The binder covers a surface of a bacterial FeS assembly SUF system protein that is made up of helical segments and neighboring loops. Histidines and acidic residues lie on one part of this surface, while another part mixes glutamines with aliphatic side chains. All structures and outcomes described here are computed, and none has been measured.

Target sequence: MEPLRRRFPLGAATGEGGEVAPTPAAPPHPGGGPPGTCAPACEPLRQRVIAALHTVHDPELPADLVELGLVYRLDVEAGGQVAIAMTLTAPGCPVAQTFPGEVEQTVRQVAGVTEAKVTLVWDPPWGPDRMSQVARLQVGML

Starting binder, a 77-residue minibinder: QSIEKYLRGLSPKKAKVALKVLKEFEDELSEEDMEFFARFIRDPRENYGELKRYMKNLEFHELFRRMMYKMAEELNQ

Here is the predicted structure of the unmutated complex.
């Protein structure tokens, strides 16, 4: 189909050298999915939130937010409070003004969620190396 | 109608894996679903709009994700 570089303008072609350390992420969650905190009792709620996040798709790339690696952190508390740190595929993306609200609304519709907050973060910058193998397949890298 | 016809245009490795995945899930798929899966694998960007409409059906959404995970797993070997 199309070459990978046309599907990932600029960011995919300008990766950092090996000496730049990214901001440490939260420890991997034992149940898989985005890193973050969740007590074992909250795991069913966390899985419902992850399923909902899988329904939110990037407007340009044919993959969902979770598979693209755009969700940097997912915290779920016992009272149903959900905090999400996420990024976008490029700085200055026009959807930055509206996309966090769309994600918040999607998560807020999940049964058991009492509050949802999405924070956009830009460090570390997103790159194609954050995509899952599924996302790589869907965007044509495999 | 043979599933193999839908896999034309794919690299030999991708076609082999896609066929394996389609056969593994064939009891859960209609012919229309199999045809869509093959079209999507062949040209994901062209079929992304249709994928988003398909994903409103939650049962298909989960089935499709399972197939994609299997596909990616097999291609990574």
């Amino acid at each position: 189909m199309e070459p990978l570089r046309r599907r990932f303008p600029l960011g995919a072609a300008t990766g950092e050298g090996g000496e730049v350390a990214p901001t440490p992420a939260a420890p991997p969650h034992p149940g898989g999915g985005p890193p973050g905190t969740c007590a074992p009792a909250c795991e069913p709620l966390r899985q419902r939130v992850i399923a909902a996040l899988h329904t939110v798709h990037d407007p340009e790339l044919p993959a969902d937010l979770v598979e693209l690696g755009l969700v940097y952190r997912l915290d779920v508390e016992a009272g149903g409070q959900v905090a999400i740190a996420m990024t976008l595929t490029a700085p200055g993306c026009p959807v930055a003004q509206t996309f966090p609200g769309e994600v918040e609304q999607t998560v807020r519709q999940v049964a058991g969620v009492t509050e949802a907050k999405v924070t956009l973060v830009w460090d570390p910058p997103w790159g194609p190396d954050r995509m899952s193998q599924v996302a790589r397949l869907q965007v044509g890298m495999l | 109608q043979s599933i193999e016809k839908y896999l034309r245009g794919l690299s030999p490795k991708k076609a082999k894996v896609a066929l394996k995945v389609l056969k593994e899930f064939e009891d859960e798929l209609s012919e229309e679903d199999m045809e869509f899966f093959a079209r999507f694998i062949r040209d994901p960007r062209e079929n992304y709009g249709e994928l988003k409409r398909y994903m409103k059906n939650l049962e298909f959404h989960e089935l499709f994700r399972r197939m994609m995970y299997k596909m990616a797993e097999e291609l990574n070997q």

In the starting model, binder helix 5 runs along the target from His54 and Thr55, past Glu67, to Gln133, Val134, Leu137 and Gln138. Helix 4 reaches the target loop spanning His57 to Pro62, while helices 2 and 3 meet the target's C-terminal end. Each round makes substitutions in the best binder so far, called the incumbent, and is judged against it.

## Round 1: Leu75Ile

Leu75, in binder helix 5, only grazes target Leu137. Replacing it with isoleucine is predicted to be neutral, and the starting design remains the incumbent. Ile75 rests against target Leu142, and binder Pro44 picks up target Pro62. Exchanging one aliphatic side chain for its isomer appears to shift the packing without improving it.

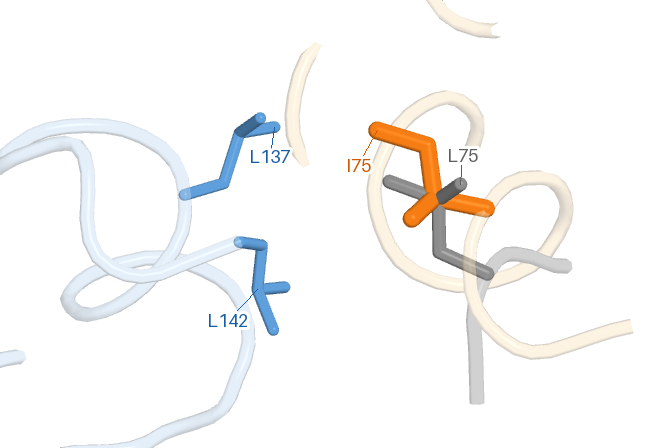
Leu75Ile beside target Leu137 and Leu142, with the old side chain in gray, the new one in orange and target residues in blue. These views use one predicted model apiece and draw its polar contacts as dashes; the text follows the consensus of the predictions, so the two can differ.

## Round 2: Tyr48Arg

Tyr48, in helix 4, lies against target His57, Leu61 and Pro62 and hydrogen-bonds to the backbone of Asp58 and Leu61. With arginine here, predicted affinity increases, and the variant becomes the incumbent. Arg48 hydrogen-bonds to the backbone of target Glu60 and keeps the Pro62 contact, which binder Leu51 now shares. A flexible, positively charged donor plausibly suits this acidic loop, although no salt bridge is modelled for it.

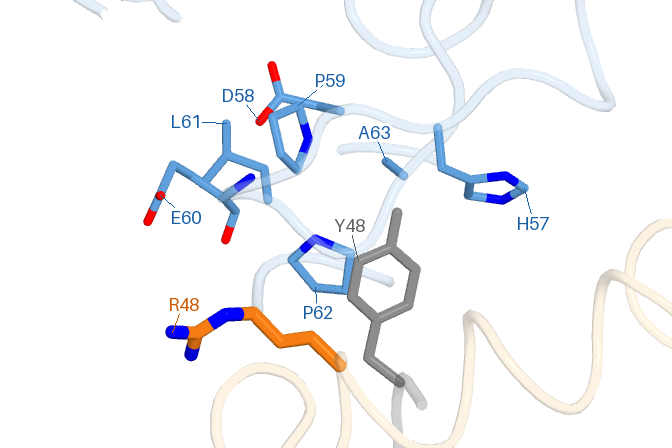
Tyr48Arg against the target loop from His57 to Ala63.

## Round 3: Ile41His + Leu51Gly + Phe64Tyr

Binder Ile41 contacts target Leu137, Leu51 contacts Pro62, and Phe64 lies at the edge of Gln138. The calculation strongly disfavors the combination, which is discarded. No reliable bound arrangement emerges. Each substitution removes nonpolar surface or adds polarity, which could weaken the interface or the binder's own core, but their effects cannot be separated.

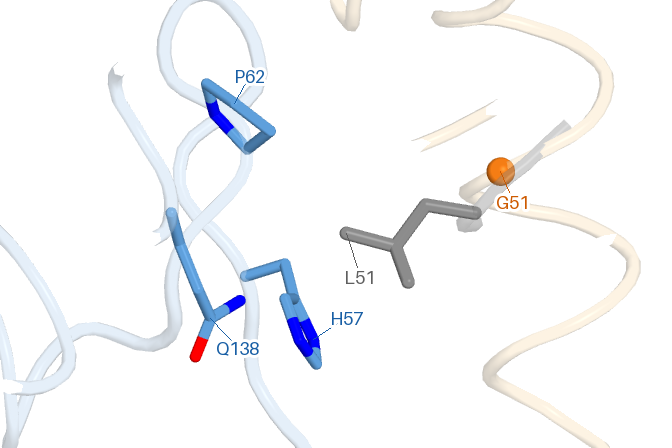
Leu51Gly near target His57, Pro62 and Gln138, with the variant superimposed on the incumbent's pose.

## Round 4: Arg48Gly + Lys52Glu + Arg65Asn

Binder Arg48 engages target Glu60 and Pro62, and Lys52 touches Pro59 and bonds to its backbone. Arg65 lies against target His54, hydrogen-bonds to it and forms a salt bridge with Glu67. Predicted affinity decreases sharply, so the incumbent stands. The variant cannot be placed with confidence. Losing these positive charges while adding a negative one probably works against a surface rich in carboxylates.

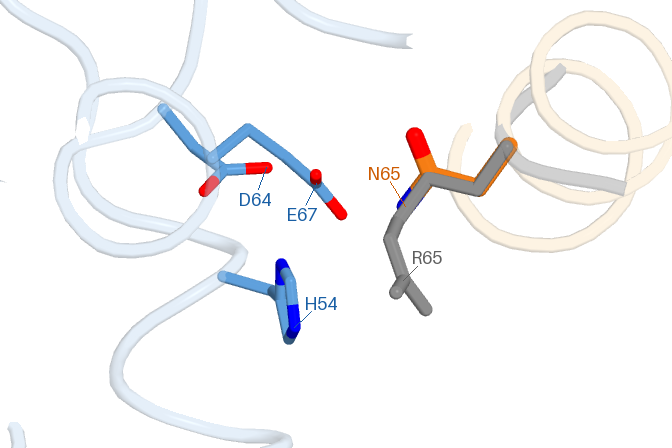
Arg65Asn near target His54, Asp64 and Glu67, with the variant overlaid on the incumbent's pose.

## Round 5: Met55Gly + Arg65Tyr + Met68Ile

Binder Met55 touches target His57, Arg65 engages His54 and Glu67, and Met68 rests on Leu137 and Gln138. Together the substitutions are predicted to be highly deleterious and are not kept. With no dependable model of the complex, the cause is open: glycine may loosen helix 4, tyrosine lacks arginine's charge, and isoleucine is shorter and stiffer than methionine.

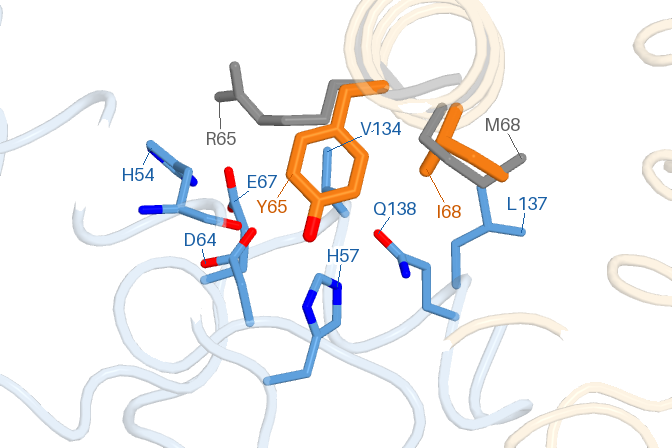
Arg65Tyr + Met68Ile, superimposed on the incumbent's pose, with target His54, Glu67, Val134, Leu137 and Gln138.

## Round 6: Pro44Met + Phe64Thr + Leu75Glu

Binder Pro44 sits against target Gln138, while Phe64 and Leu75 only brush Gln138 and Leu137, respectively. This set is predicted to destabilize the complex greatly, and it is dropped. The binding geometry becomes uncertain. Losing the proline ring may matter, as may putting polar groups in place of hydrophobic side chains that could support the fold.

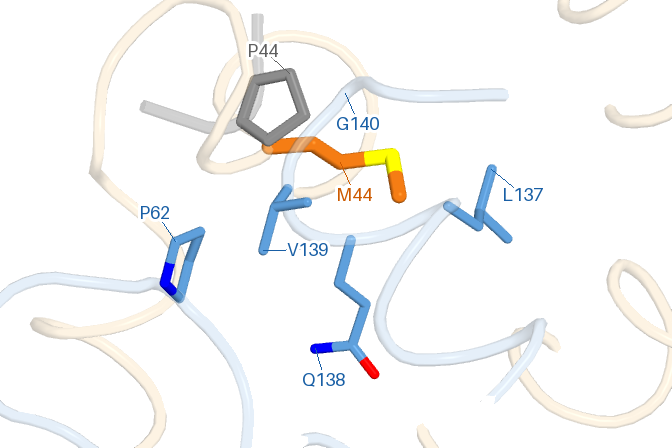
Pro44Met near target Pro62, Leu137 and Gln138, with the variant laid over the incumbent's pose.

## Round 7: Pro44Ile + Arg48Ala + Asn76Asp

Binder Pro44 contacts target Gln138, Arg48 holds the Glu60 backbone and Pro62, and Asn76 hydrogen-bonds to Gln133. The trio is predicted to be very harmful, leaving the incumbent in place. No trustworthy pose is found. Alanine cannot reproduce arginine's hydrogen bond and aspartate adds negative charge, but the proline replacement could equally be responsible.

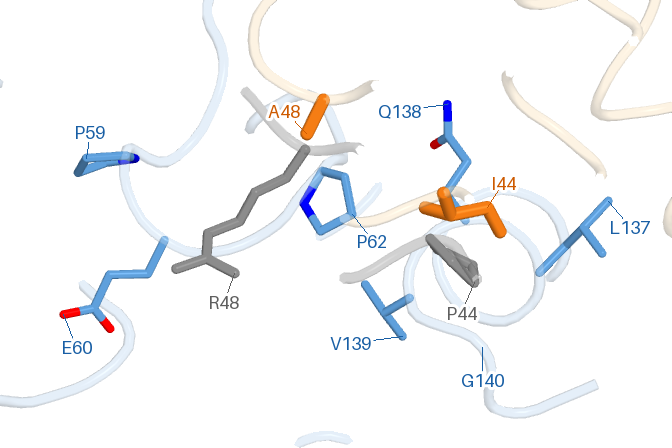
Pro44Ile + Arg48Ala with target Glu60, Pro62 and Gln138.

## Round 8: Phe40Leu

Phe40, in helix 3, touches both target Pro62 and Gln138. Leucine causes a large decrease in predicted affinity and is rejected. Its contacts cannot be assigned reliably. Since leucine is also hydrophobic, the size and flat face of the aromatic ring are probably needed to span these separate stretches of the target.

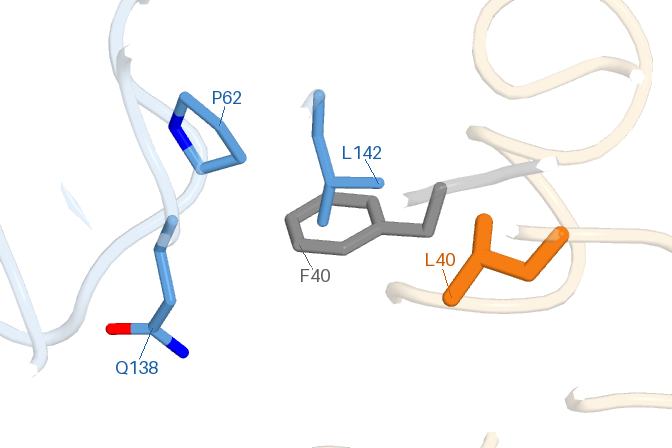
Phe40Leu with target Pro62, Gln138 and Leu142.

## Round 9: Lys14Arg

Lys14, in helix 2, hydrogen-bonds to the backbone of Leu142, the last residue of the target sequence. Arginine is disfavored by the calculation, so lysine stays. The modelled placement is doubtful. Because the charge is preserved, the compact amino group may simply fit here better than a broad guanidinium group.

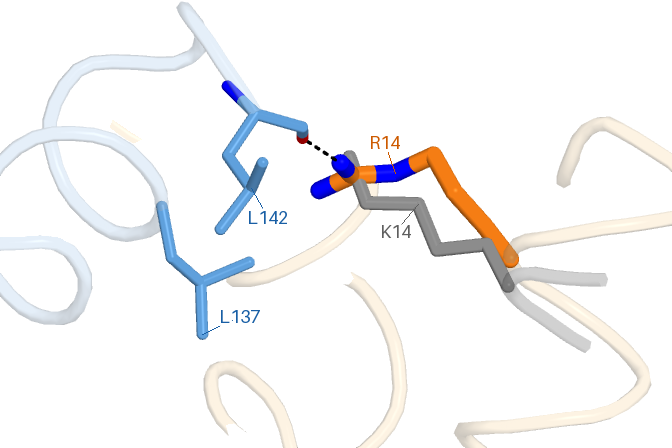
Lys14Arg near target Leu137 and Leu142.

## Round 10: Arg65His

Binder Arg65 combines packing and hydrogen bonding at target His54 with a salt bridge to Glu67. Histidine is predicted to be strongly deleterious and is not adopted. The complex no longer has a well-defined pose. Shorter and mostly uncharged, histidine probably cannot match arginine's reach. This result also suggests that losing Arg65 contributes to the outcomes of rounds 4 and 5.

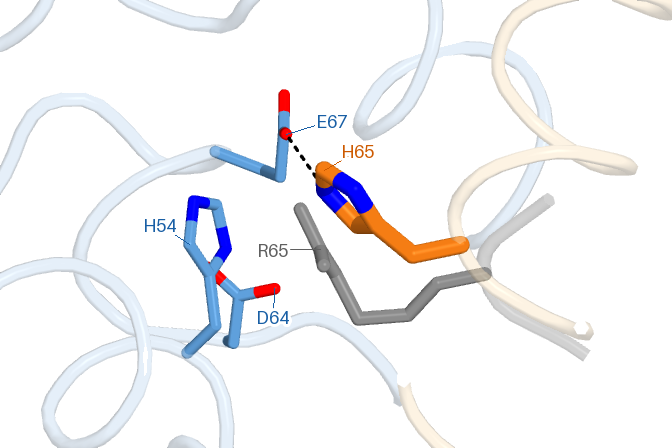
Arg65His with target His54, Asp64 and Glu67.

## Round 11: Phe40Ser + Arg65Pro + Met68Leu

Binder Phe40 spans target Pro62 and Gln138, Arg65 engages His54 and Glu67, and Met68 contacts Leu137 and Gln138. Predicted affinity falls steeply, and the incumbent is unchanged. No credible interface is obtained. Positions 40 and 65 have each proved sensitive alone, and proline is likely to disrupt helix 5, so little can be concluded about Met68Leu.

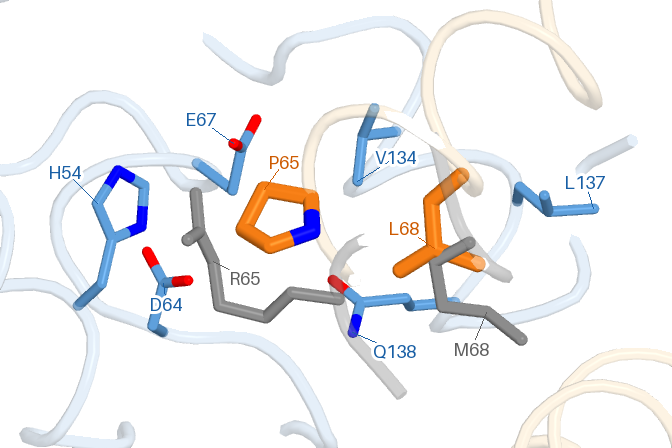
Arg65Pro + Met68Leu with target His54, Glu67, Val134, Leu137 and Gln138.

## Round 12: His61Lys

Binder His61 lies against target His54 and Thr55 and hydrogen-bonds to the His54 backbone. Lysine is predicted to be harmful and is set aside. The pose is too uncertain to show why, though a long, charged side chain may be poorly suited to bonding with a backbone this close.

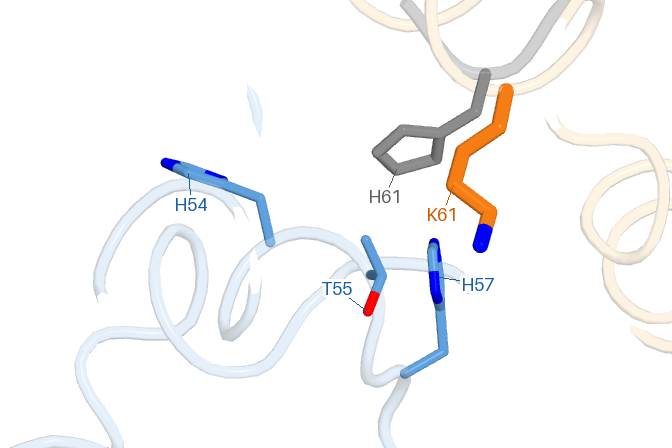
His61Lys beside target His54, Thr55 and His57.

## Round 13: Pro44Thr

Pro44, in helix 4, rests on target Gln138. Threonine is predicted to destabilize the complex severely, so proline is retained. The calculation settles on no convincing arrangement. Proline's rigid ring may both shape the binder backbone and provide a compact packing surface, which would also fit the results of rounds 6 and 7.

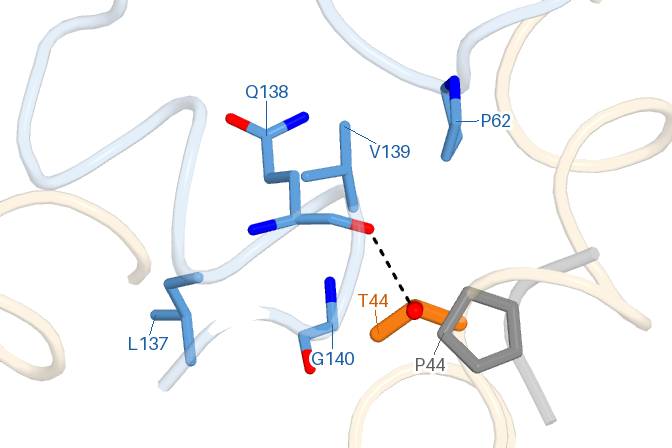
Pro44Thr with target Pro62 and the stretch from Leu137 to Gly140.

## Round 14: Ala72Val

Ala72, in helix 5, contacts target Gln133 and Val134. Valine produces a large increase in predicted affinity, and this variant takes over as the incumbent. Val72 keeps those contacts and also reaches target Leu137. Its extra methyl groups appear to fill space that alanine leaves open on a largely nonpolar patch.

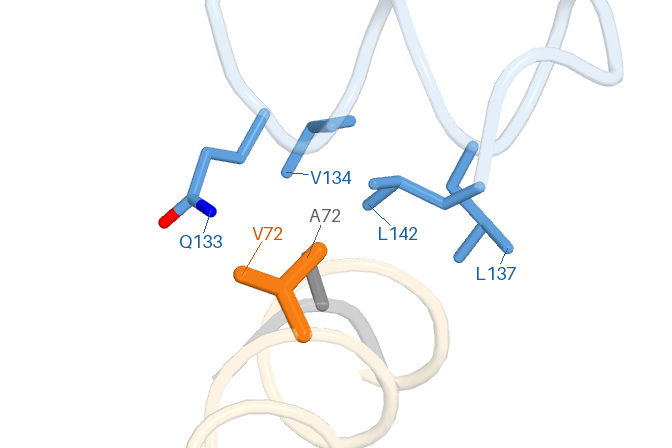
Ala72Val against target Gln133, Val134 and Leu137.

## Round 15: Met55Ser

Met55, in helix 4, leans on target His57. Serine is predicted to be beneficial and is carried forward. Ser55 makes only marginal contact with His57, while binder Arg48 regains its hydrogen bond to the target Glu60 backbone, which had lapsed in the incumbent's model. A smaller side chain may let helix 4 settle against the loop. Glycine was tested here only alongside other substitutions, so round 5 does not contradict this reading.

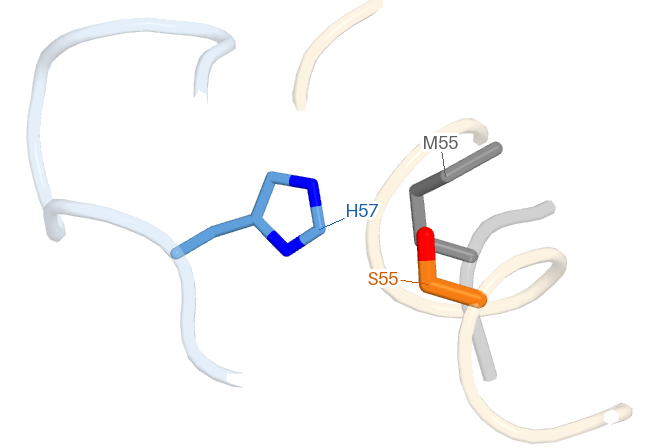
Met55Ser next to target His57.

## Round 16: Val17Ala + His61Ser + Tyr69Lys

Binder Val17 has no persistent target contact, and His61 rests on target His54 and Thr55. Tyr69 touches target Val134 and Glu67 and hydrogen-bonds to the latter. The calculation favors the combination, and all three substitutions enter the incumbent.

Ala17 likewise has no lasting contact, Ser61 hydrogen-bonds to the target His54 backbone, and Lys69 lies against Val134. Binder Leu58 gains target Ala51, and Met68 trades Leu137 for Val134. Binder Leu51 leaves Pro62, and Arg65 loses its salt bridge to Glu67, so that bridge is apparently dispensable here. Helix 5 may be seated slightly differently, but no single substitution can be credited.

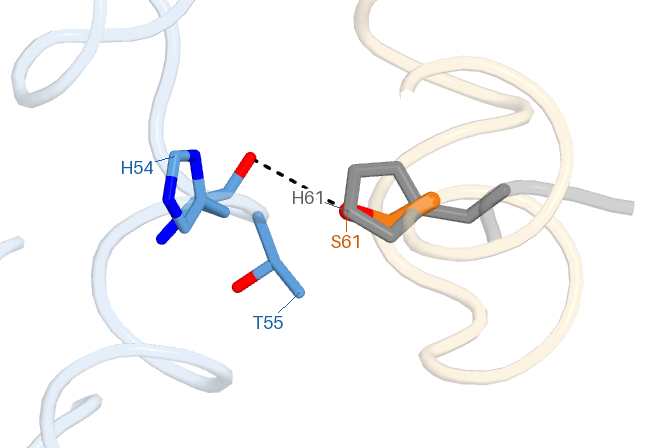
His61Ser beside target His54 and Thr55.

## Round 17: Leu51Asn

Binder Leu51 now lies against target His57. Asparagine is predicted to be highly deleterious, and the incumbent holds. Asn51 scarcely reaches His57, binder Lys52 loses its contact with that residue, and Arg48 loses its bond to the Glu60 backbone. New contacts from binder Ile41 to target Leu137 and from Asn76 to Gln133 do not compensate. Leucine's nonpolar bulk probably steadies helix 4 on the loop, consistent with round 3.

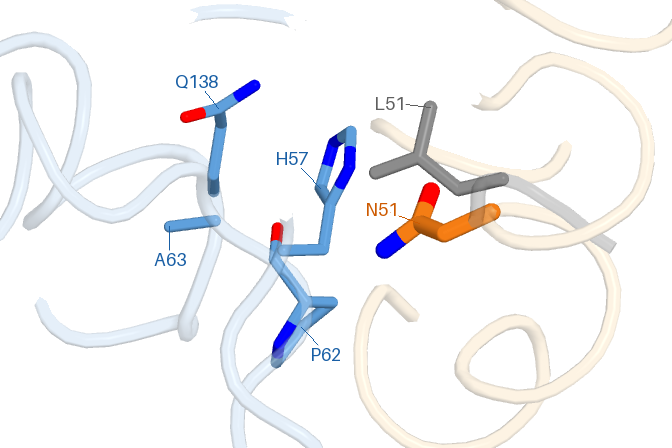
Leu51Asn with target His57, Pro62, Ala63 and Gln138.

## Round 18: Leu58Tyr

Leu58, in helix 5, touches target Ala51. Tyrosine is predicted to be harmless but no more helpful than leucine, and it is not adopted. Tyr58 extends the contact to target Ala52 and Thr55. The wider footprint brings no computed gain, and the contacts do not explain why.

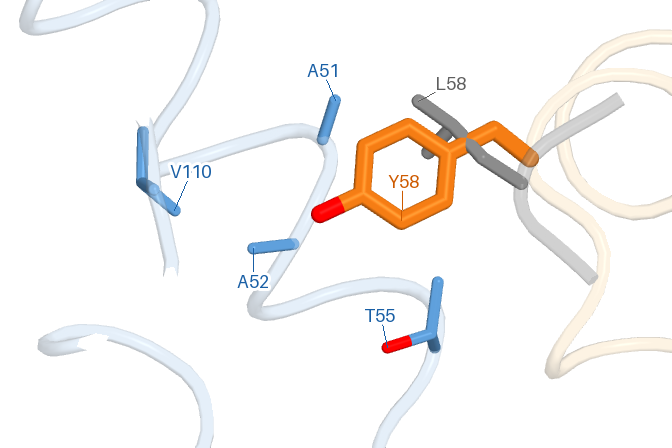
Leu58Tyr near target Ala51, Ala52 and Thr55.

## The final design

The best design is the incumbent from round 16, carrying Val17Ala + Tyr48Arg + Met55Ser + His61Ser + Tyr69Lys + Ala72Val. Its interface is modelled with confidence, and its predicted affinity is far higher than that of the starting design.

Final binder: QSIEKYLRGLSPKKAKAALKVLKEFEDELSEEDMEFFARFIRDPRENRGELKRYSKNLEFSELFRRMMKKMVEELNQ

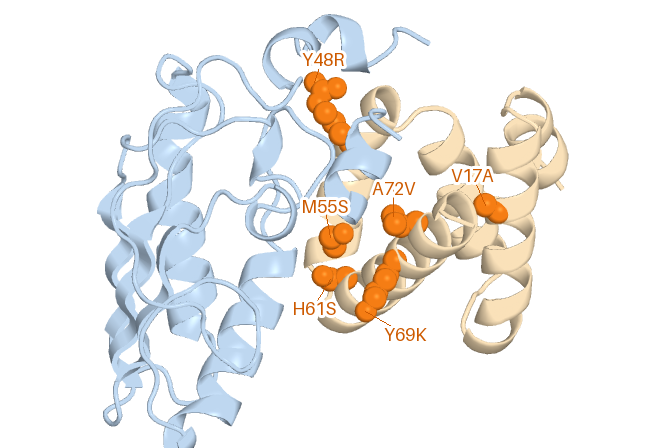
The final complex, with the target in pale blue, the binder in pale orange and side chains that differ from the start as orange spheres.

## What the target asks of a binder

On the target helix bearing Gln133, Val134, Leu137 and Gln138, the predictions favor close nonpolar packing. Valine at binder position 72 gives the largest predicted gain of any round, with Met68 and Met71 alongside it. Target Gln138 is best met by an aromatic ring at binder position 40, which also reaches Pro62, and by proline at 44.

Along the target loop from His57 to Pro62, the calculation prefers arginine at binder position 48 for the Glu60 backbone, hydrophobic leucine at 51 and a small serine at 55. At target His54, it favors keeping the long side chain of binder Arg65. Lysine is preferred to arginine at binder position 14, facing the target Leu142 backbone. Binder Ser61, which bonds to the His54 backbone, and Lys69 are supported only as part of a combination with Ala17.

The predictions argue against leucine at binder position 40, threonine at 44, a polar residue such as asparagine at 51, lysine at 61 and histidine at 65. Combinations that strip positive charge from the face opposite the target's acidic residues are also disfavored. Additional contacts at positions 58 and 75 leave predicted affinity essentially unchanged, so the fit of a side chain appears to matter more than the extent of what it touches.